The target is a GNAT superfamily N-acetyltransferase from Clostridium, or possibly one domain of it. The binder is an antibody Fv with a heavy chain (HC) and a light chain (LC), each numbered sequentially.

Target sequence: MFSMNEIQYEDLCYLKQKYDLEIELFLYEDISNINEVLYKDTPVGVFIFNKYLNGVLIDYFEIFKKERNKQLGRKFILKLIEDVKEDLKYGEKLIIYLTPLPEKIKFWQSCGFSRRPNDNSMLIYEYVSIKR

Starting binder: VH: QVQLQQSDAELVKPGASVKISCKASGYTYTNQIMHWAKQKPEQGLEWIGYIDLDDGDTKYNEKFKGKATLTADKSSSTAYMQLNSLTSEDSAVYFCKRSGNPHWGQGTTLTVSS VL: DIQMTQSPASLSVSVGETVTITCRASENIGLALAWYQQKQGKSPQLLVYAANELMDGVPSRFSGSGSGTQYSLKINSLQSEDFGSYYCQHYLRGSRTFGGGTRLEIK

Folding the sequences together gives this model.
């Protein structure tokens, strides 16, 4: 079972040292909405997202090195998307943007993201609720 | 990488106002925040404040409230800093720096001369 | 506001010597500390972020250390290109304060 806890930049710095995160902290010096990702109450990663245009941007996502090869990354993203979809009213949209690392494009596409029409550097997930 | 281009040096009279620009081009990885800093000759760096280019939100160093006004033009990705009621103490080089970008603008020299 | 107290204000040293510059924050800033180098007439250049992370391309003779309120920048085996001014800066919670700077002069 996945959950998230919002954390502060100081906590992100601590996690970087503790879990040898790949995040370049300087790129996120003014960031907000930093989250620790938990699986079965155990910290497994970090997830950063913020408002962007008419949706949200995934600024950063990393599963801890020791927790990799367990499909936790894909499982988390798919679960998050489905949970948000269930809360949408008729006609409401879910729009998610990100700029993938080249080696992660297939990962994100497997989560339902596709190339943005006017910006080949970005992937997008779009959904419009038909639930009445 | 983000490239930052600042407006040209300014020579102005005491009591006047000036508006310095900083145009951002290129891709950003995080937010749209632009910071501003001041450096007087032979002196250190002082942070002035920031503006979010997306929604116009600002934060100021208390020392510069009333002196500096930060604005932005979202469509051109340009930040502006207006300095009011200029005195010789405002003569300095002014830098812009985009959040998440290690490279600063080239600086804009302001000379306030009587 | 968080105050940054940097020392020394200046140093005159010879090539090959080891230099240590210190900064003290008036309150806990954790790892939200950067070190900049500035050559005369140029924009500041980021050397270290997160207190101890070297920017790509910065020579390994530079190192940052510290956490909480006490921080250091160390330059081993000083080279002639290392002269200039050095500044620490906190970047906690969207605000910034620079240290007073250290002018490093080659003897």

The site includes helical residues from Tyr9 to Gln17, a largely hydrophobic stretch from Leu25 to Tyr28, and the adjoining acidic loop residues Glu29 and Asp30. Binder residues are marked HC or LC, and unmarked residues belong to the target. All structures and binding outcomes are computed predictions, not measurements. Each mutant is built on and compared with the reference, the best design up to that point.

## Mutant 1: LC G30Y/Y91F

The LC G30Y/Y91F variant gains substantially in predicted affinity. In CDR-L1, LC Gly30 has no steady contact, whereas the tyrosine lies against Glu10. In CDR-L3, LC Tyr91 hydrogen-bonds to Tyr9 and touches both Tyr9 and Glu29; phenylalanine, lacking the hydroxyl, keeps only the packing against Tyr9.

Elsewhere, HC Asn31 gains a hydrogen bond to the Glu29 backbone, LC Tyr49 meets Tyr9 and LC Glu53 meets Glu24, while LC Ala50 leaves Leu25. Fuller coverage of the helix may explain the gain, but neither change is tested alone. Both are carried forward.

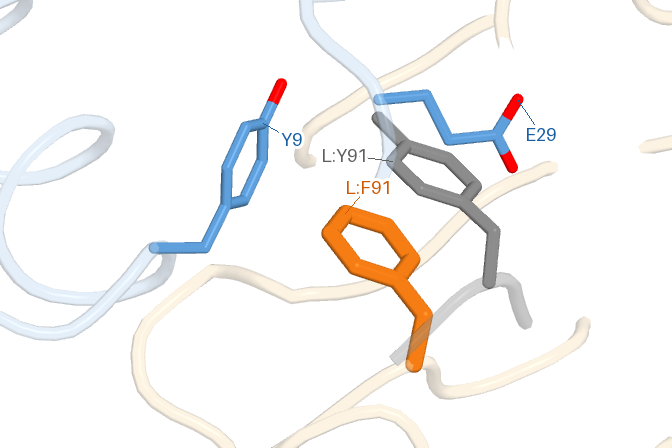
LC Y91F is shown with Tyr9 and Glu29, with the old side chain in gray, the new one in orange and target residues in blue. Throughout, dashed lines are the polar contacts of just the one model drawn; the description keeps to bonds found in a majority of the models.

## Mutant 2: LC A32V

The LC A32V variant is predicted to bind the target better than the reference. LC Ala32, in CDR-L1, has no steady contact in the reference, but valine reaches Glu10. LC Ala50 also returns to Leu25, and LC Glu53 gains a hydrogen bond to the Phe26 backbone. The additional methyl groups probably fill space beside the helix. This single change joins the reference.

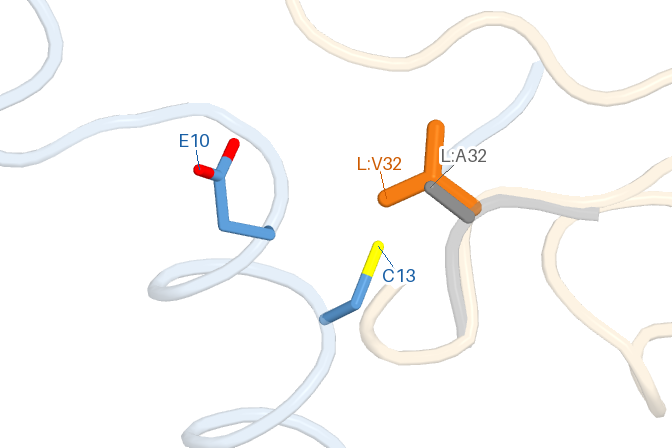
LC A32V is shown with Glu10 and Cys13.

## Mutant 3: HC N101F, LC S95T

HC N101F with LC S95T is a neutral step for predicted binding. HC residue 101, in CDR-H3, only grazes Phe26 as either asparagine or phenylalanine, so the new ring finds little to pack against. LC residue 95, in CDR-L3, has no steady contact in either form. HC Ser99 trades packing against Glu29 for a hydrogen bond to its backbone. Neither change is kept.

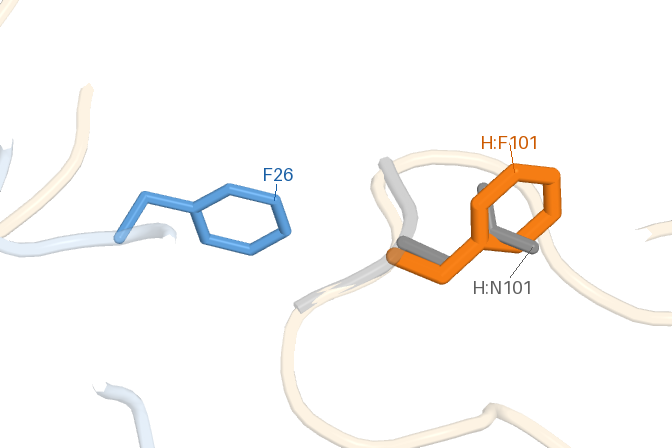
HC N101F is shown with Phe26.

## Mutant 4: HC G100L/N101K

The predicted binding outlook for HC G100L/N101K is strongly negative. The backbone of HC Gly100, in CDR-H3, hydrogen-bonds to Glu29. Leucine contacts Leu27 and Tyr28 but loses that bond, and HC Lys101 gives up the marginal contact with Phe26.

LC Val32 gains contact with Tyr9, but LC Tyr49 loses it, and both LC Leu46 and LC Glu53 disengage from Phe26. The leucine may displace the loop and disturb the neighboring light chain contacts, although the lysine could also contribute. The reference stands.

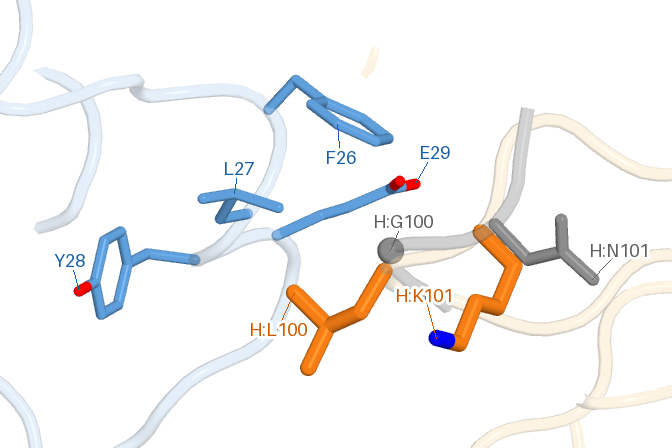
HC G100L/N101K is shown with Phe26, Leu27, Tyr28 and Glu29.

## Mutant 5: HC S99A/N101F, LC L33A

With HC S99A/N101F and LC L33A, predicted binding holds steady. HC Ser99, in CDR-H3, rests against Glu29 and Asp30 and hydrogen-bonds to the latter. Alanine preserves the packing without the bond, suggesting that the hydroxyl is dispensable. HC Phe101 again only brushes Phe26, and LC residue 33, in CDR-L1, has no steady contact before or after. The changes are not adopted.

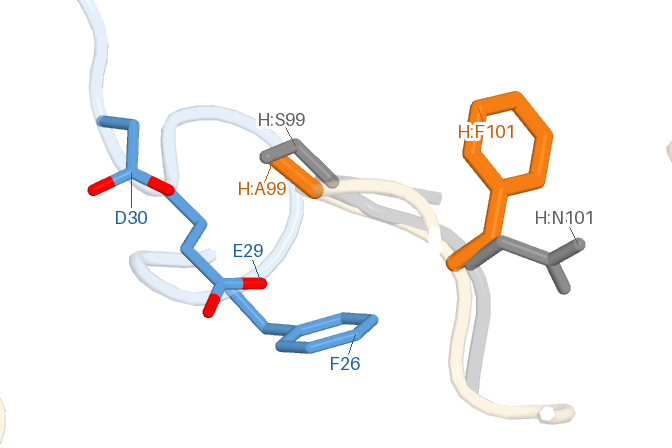
HC S99A/N101F is shown with Phe26, Glu29 and Asp30.

## Mutant 6: HC R98D

The HC R98D variant loses predicted affinity. This CDR-H3 position has only marginal contact with Glu29 as either residue, so the contacts do not explain the loss. Reversing a positive charge near the acidic Glu29 and Asp30 may be unfavorable at longer range, or may alter the shape of CDR-H3. HC Arg98 is retained.

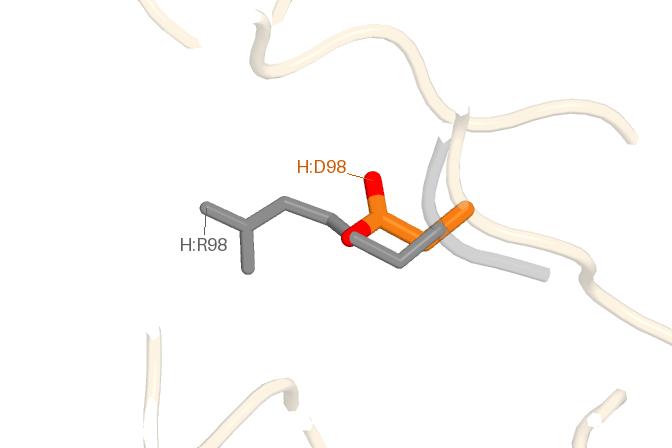
HC R98D is shown with no target residue close enough to be drawn.

## Mutant 7: HC G100R, LC Y30W

The variant with HC G100R and LC Y30W is predicted to bind about as well as the reference. HC Arg100 keeps the glycine's backbone hydrogen bond to Glu29, adds a bond to the Glu29 backbone and lies against Leu27 and Glu29. LC Trp30 covers Glu10 as the tyrosine does.

HC Asn31 loses its bond to the Glu29 backbone, while LC Asp56 no longer sits near the like-charged Glu24. HC position 100 thus appears able to hold a large side chain when its backbone bond survives. Neither change is carried forward.

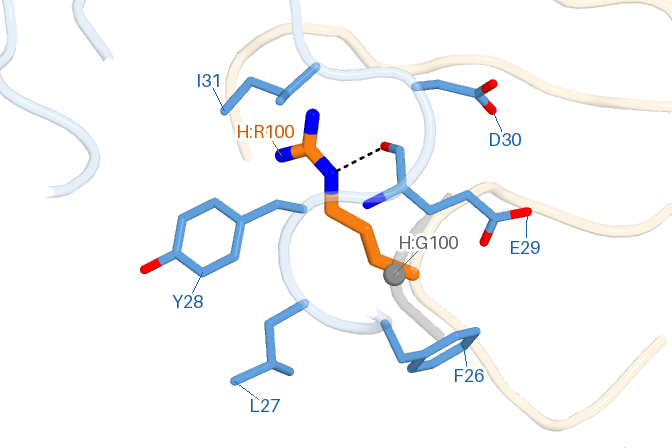
HC G100R is shown with the target segment from Phe26 to Ile31.

## Mutant 8: HC T30I/N101Q, LC E53K

HC T30I/N101Q with LC E53K is a large setback for predicted binding. LC Glu53, in CDR-L2, forms a salt bridge with Lys16, touches Glu24 and Leu25, and hydrogen-bonds to the backbone of Leu25 and Phe26. Lysine loses these interactions and merely rests against Lys16, pairing like charges.

In CDR-H1, HC Thr30 skims Asp59, whereas isoleucine contacts Leu27. HC Gln101 remains marginal to Phe26. LC Val32 gains Tyr9, but HC Ser99 leaves Glu29, LC Leu31 leaves Cys13 and LC Leu46 leaves Phe26. The charge reversal is the most plausible cause, though it is not isolated. The mutant is set aside.

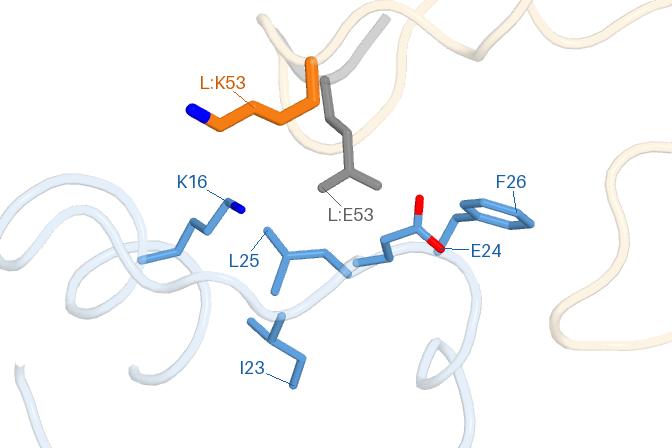
LC E53K is shown with Lys16 and the target segment from Ile23 to Phe26.

## Mutant 9: HC K97N/G100I, LC Y49W

The predicted binding outlook for HC K97N/G100I with LC Y49W is markedly negative. In CDR-H3, the shorter, uncharged HC Asn97 loses the lysine's salt bridge to Glu29. HC Ile100 loses the backbone bond to Glu29 and only grazes Phe26, Leu27 and Glu29. In the framework, LC Trp49 keeps the tyrosine's contacts with Leu25, Phe26 and Glu29, and hydrogen-bonds to Tyr9 instead of packing against it.

HC His35 also loses its hydrogen bond to Asp30, and HC Ser99 its packing against both acidic residues. A weakened hold on the acidic loop probably accounts for the decline, but no single change can be held responsible. None is kept.

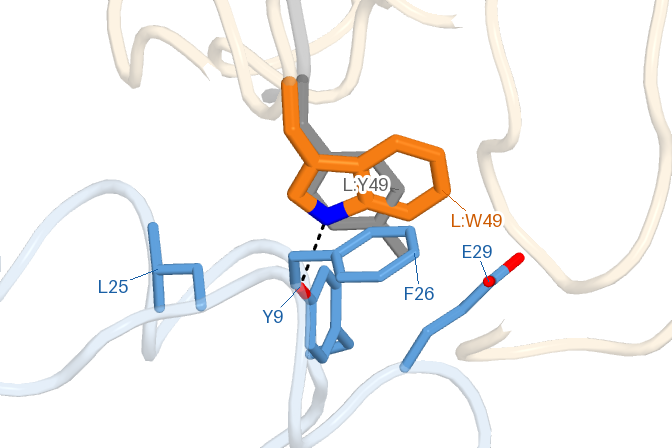
LC Y49W is shown with Tyr9, Leu25, Phe26 and Glu29.

## Mutant 10: HC Q32K/S99A, LC G94K

With HC Q32K/S99A and LC G94K, predicted binding improves. Both lysines replace residues without steady contacts. HC Lys32, in CDR-H1, hydrogen-bonds to the Lys51 backbone, while LC Lys94, in CDR-L3, lies against Asp30 and hydrogen-bonds to Ser32. HC Ala99 again keeps the packing on the acidic loop without the serine's bond to Asp30.

HC Tyr29 gains Met122, and HC Asn31 shifts its hydrogen bond from the backbone of Glu29 to that of Leu27. LC Leu31 leaves Cys13, and LC Ala50 leaves Leu25. Because HC S99A belongs to the neutral mutant 5, the lysines are the likelier contributors, offering reach and positive charge at an acidic site, although neither is tested alone. All three changes enter the reference.

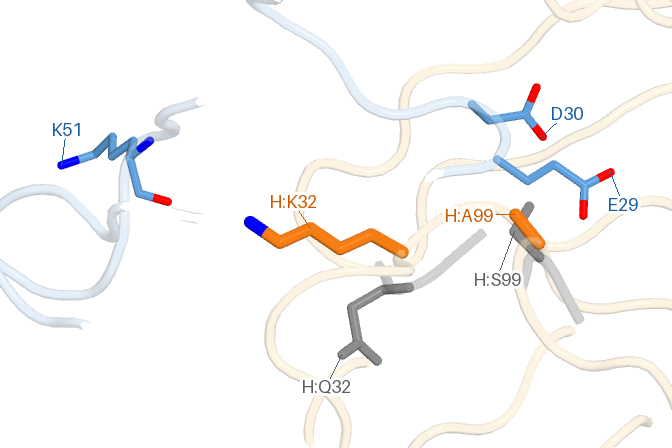
HC Q32K/S99A is shown with Glu29, Asp30 and Lys51.

## Mutant 11: HC N101F, LC L33A/S95T

The variant with HC N101F and LC L33A/S95T keeps its predicted affinity. HC residue 101 stays at the edge of Phe26, and neither LC position engages the target before or after. LC Leu31 picks up Cys13 and Gln17 while HC Tyr29 loses Met122, with no evident net effect. The reference is unchanged.

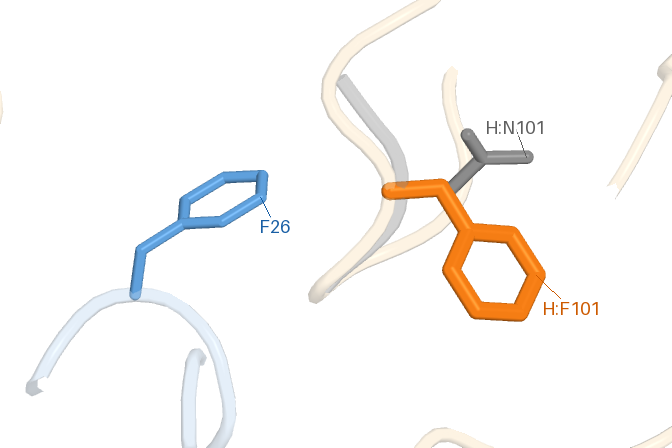
HC N101F is shown beside Phe26.

## Mutant 12: HC N101F, LC S95T

HC N101F with LC S95T, now on the updated reference, is predicted to bind about equally well. As in mutant 3, the phenylalanine scarcely reaches Phe26 and the threonine has no steady contact. Comparison with mutant 11 suggests that LC L33A also matters little. Neither change is adopted.

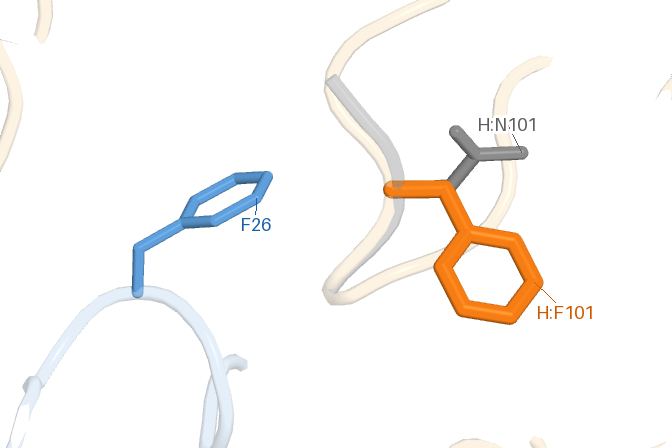
HC N101F is shown next to Phe26.

## Mutant 13: LC I29V

LC I29V is a neutral change for predicted binding. Neither side chain at this CDR-L1 position makes steady contact with the target. Nearby LC Val32 gains contact with Tyr9, without apparent benefit. LC Ile29 is retained.

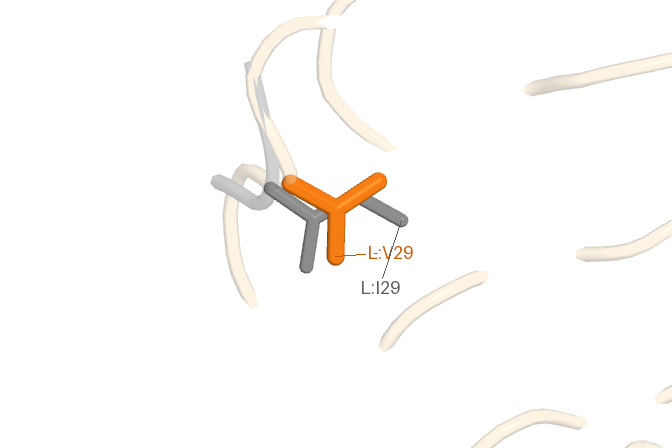
LC I29V is shown with no target residue near enough to be drawn.

## Mutant 14: HC T28S

The predicted binding outlook for HC T28S is neutral. This CDR-H1 residue has no steady contact as threonine or serine, so removing a methyl group probably costs the interface little. The reference stands.

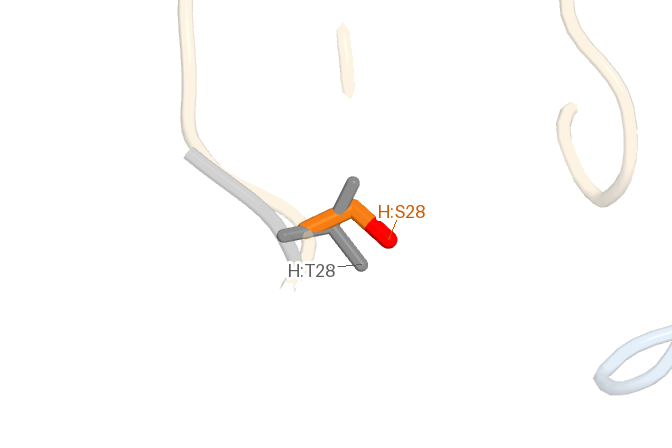
HC T28S is shown without target residues, as none lies close enough.

## Mutant 15: HC Y29L/G100S, LC F91W

With HC Y29L/G100S and LC F91W, predicted binding deteriorates. HC Tyr29, in CDR-H1, nestles against Tyr52, Leu57 and Met122, and the smaller leucine loses this whole patch. LC Trp91 contacts Phe26 and Glu29 in place of the phenylalanine's partner, Tyr9. HC Ser100 keeps the backbone bond to Glu29, touches Leu27 and adds hydrogen bonds to the backbone of Phe26, Leu27 and Glu29.

HC Asn31 switches back from Leu27 to Glu29 and LC Val32 gains Tyr9, while HC Thr30 leaves Tyr28 and LC Tyr49 leaves Glu29. The lost aromatic packing may outweigh the new hydrogen bonds, but the changes cannot be separated. None is kept.

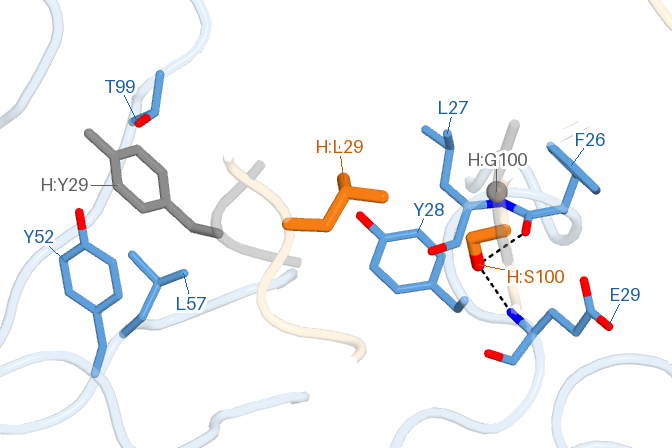
HC Y29L/G100S is shown with Phe26 to Glu29, Tyr52, Leu57 and Thr99 of the target.

## Final design and preferences of the site

The best design is mutant 10, which carries HC Q32K/S99A and LC G30Y/A32V/Y91F/G94K. It is predicted to bind far better than the starting antibody, and its interface is modelled with confidence.

Final binder: VH: QVQLQQSDAELVKPGASVKISCKASGYTYTNKIMHWAKQKPEQGLEWIGYIDLDDGDTKYNEKFKGKATLTADKSSSTAYMQLNSLTSEDSAVYFCKRAGNPHWGQGTTLTVSS VL: DIQMTQSPASLSVSVGETVTITCRASENIYLVLAWYQQKQGKSPQLLVYAANELMDGVPSRFSGSGSGTQYSLKINSLQSEDFGSYYCQHFLRKSRTFGGGTRLEIK

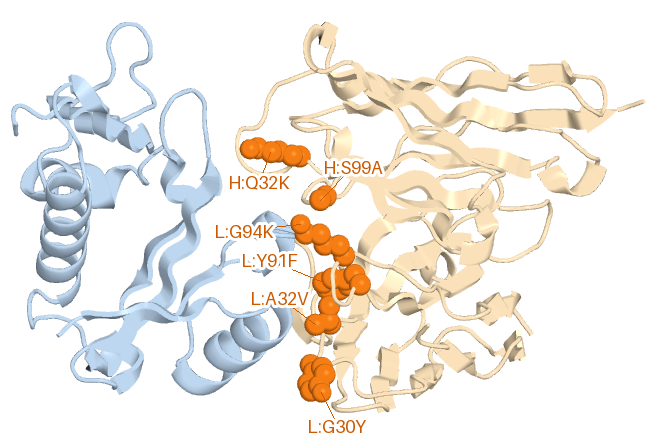
The final complex is shown with the target in pale blue, the binder in pale orange and the side chains that differ from the start as orange spheres.

At Glu29 and Asp30, the predictions favor positive charge and hydrogen bonding. HC Lys97 and LC Arg96 supply salt bridges, supported by HC His35, LC Lys94 and the HC Gly100 backbone, while a small residue suffices at HC position 99. Lys16 and the nearby backbone suit an acidic partner, LC Glu53.

Elsewhere, the predictions mostly favor aromatic and aliphatic packing: LC Tyr30, LC Val32 and LC Phe91 against Tyr9 and Glu10; LC Leu46, LC Tyr49 and HC Pro102 around Phe26; and HC Tyr29 against Tyr52, Leu57 and Met122. HC Lys32 adds a long hydrogen-bond donor that reaches the Lys51 backbone.

The changes tried at HC positions 28 and 101 and LC positions 29, 33 and 95 bring no predicted gain. The predictions argue against aspartate at HC position 98. Less certainly, since these changes occur only in combinations, they also disfavor lysine at LC position 53, loss of HC Lys97 or HC Tyr29, and branched hydrophobic residues at HC position 100 that cost the backbone bond to Glu29.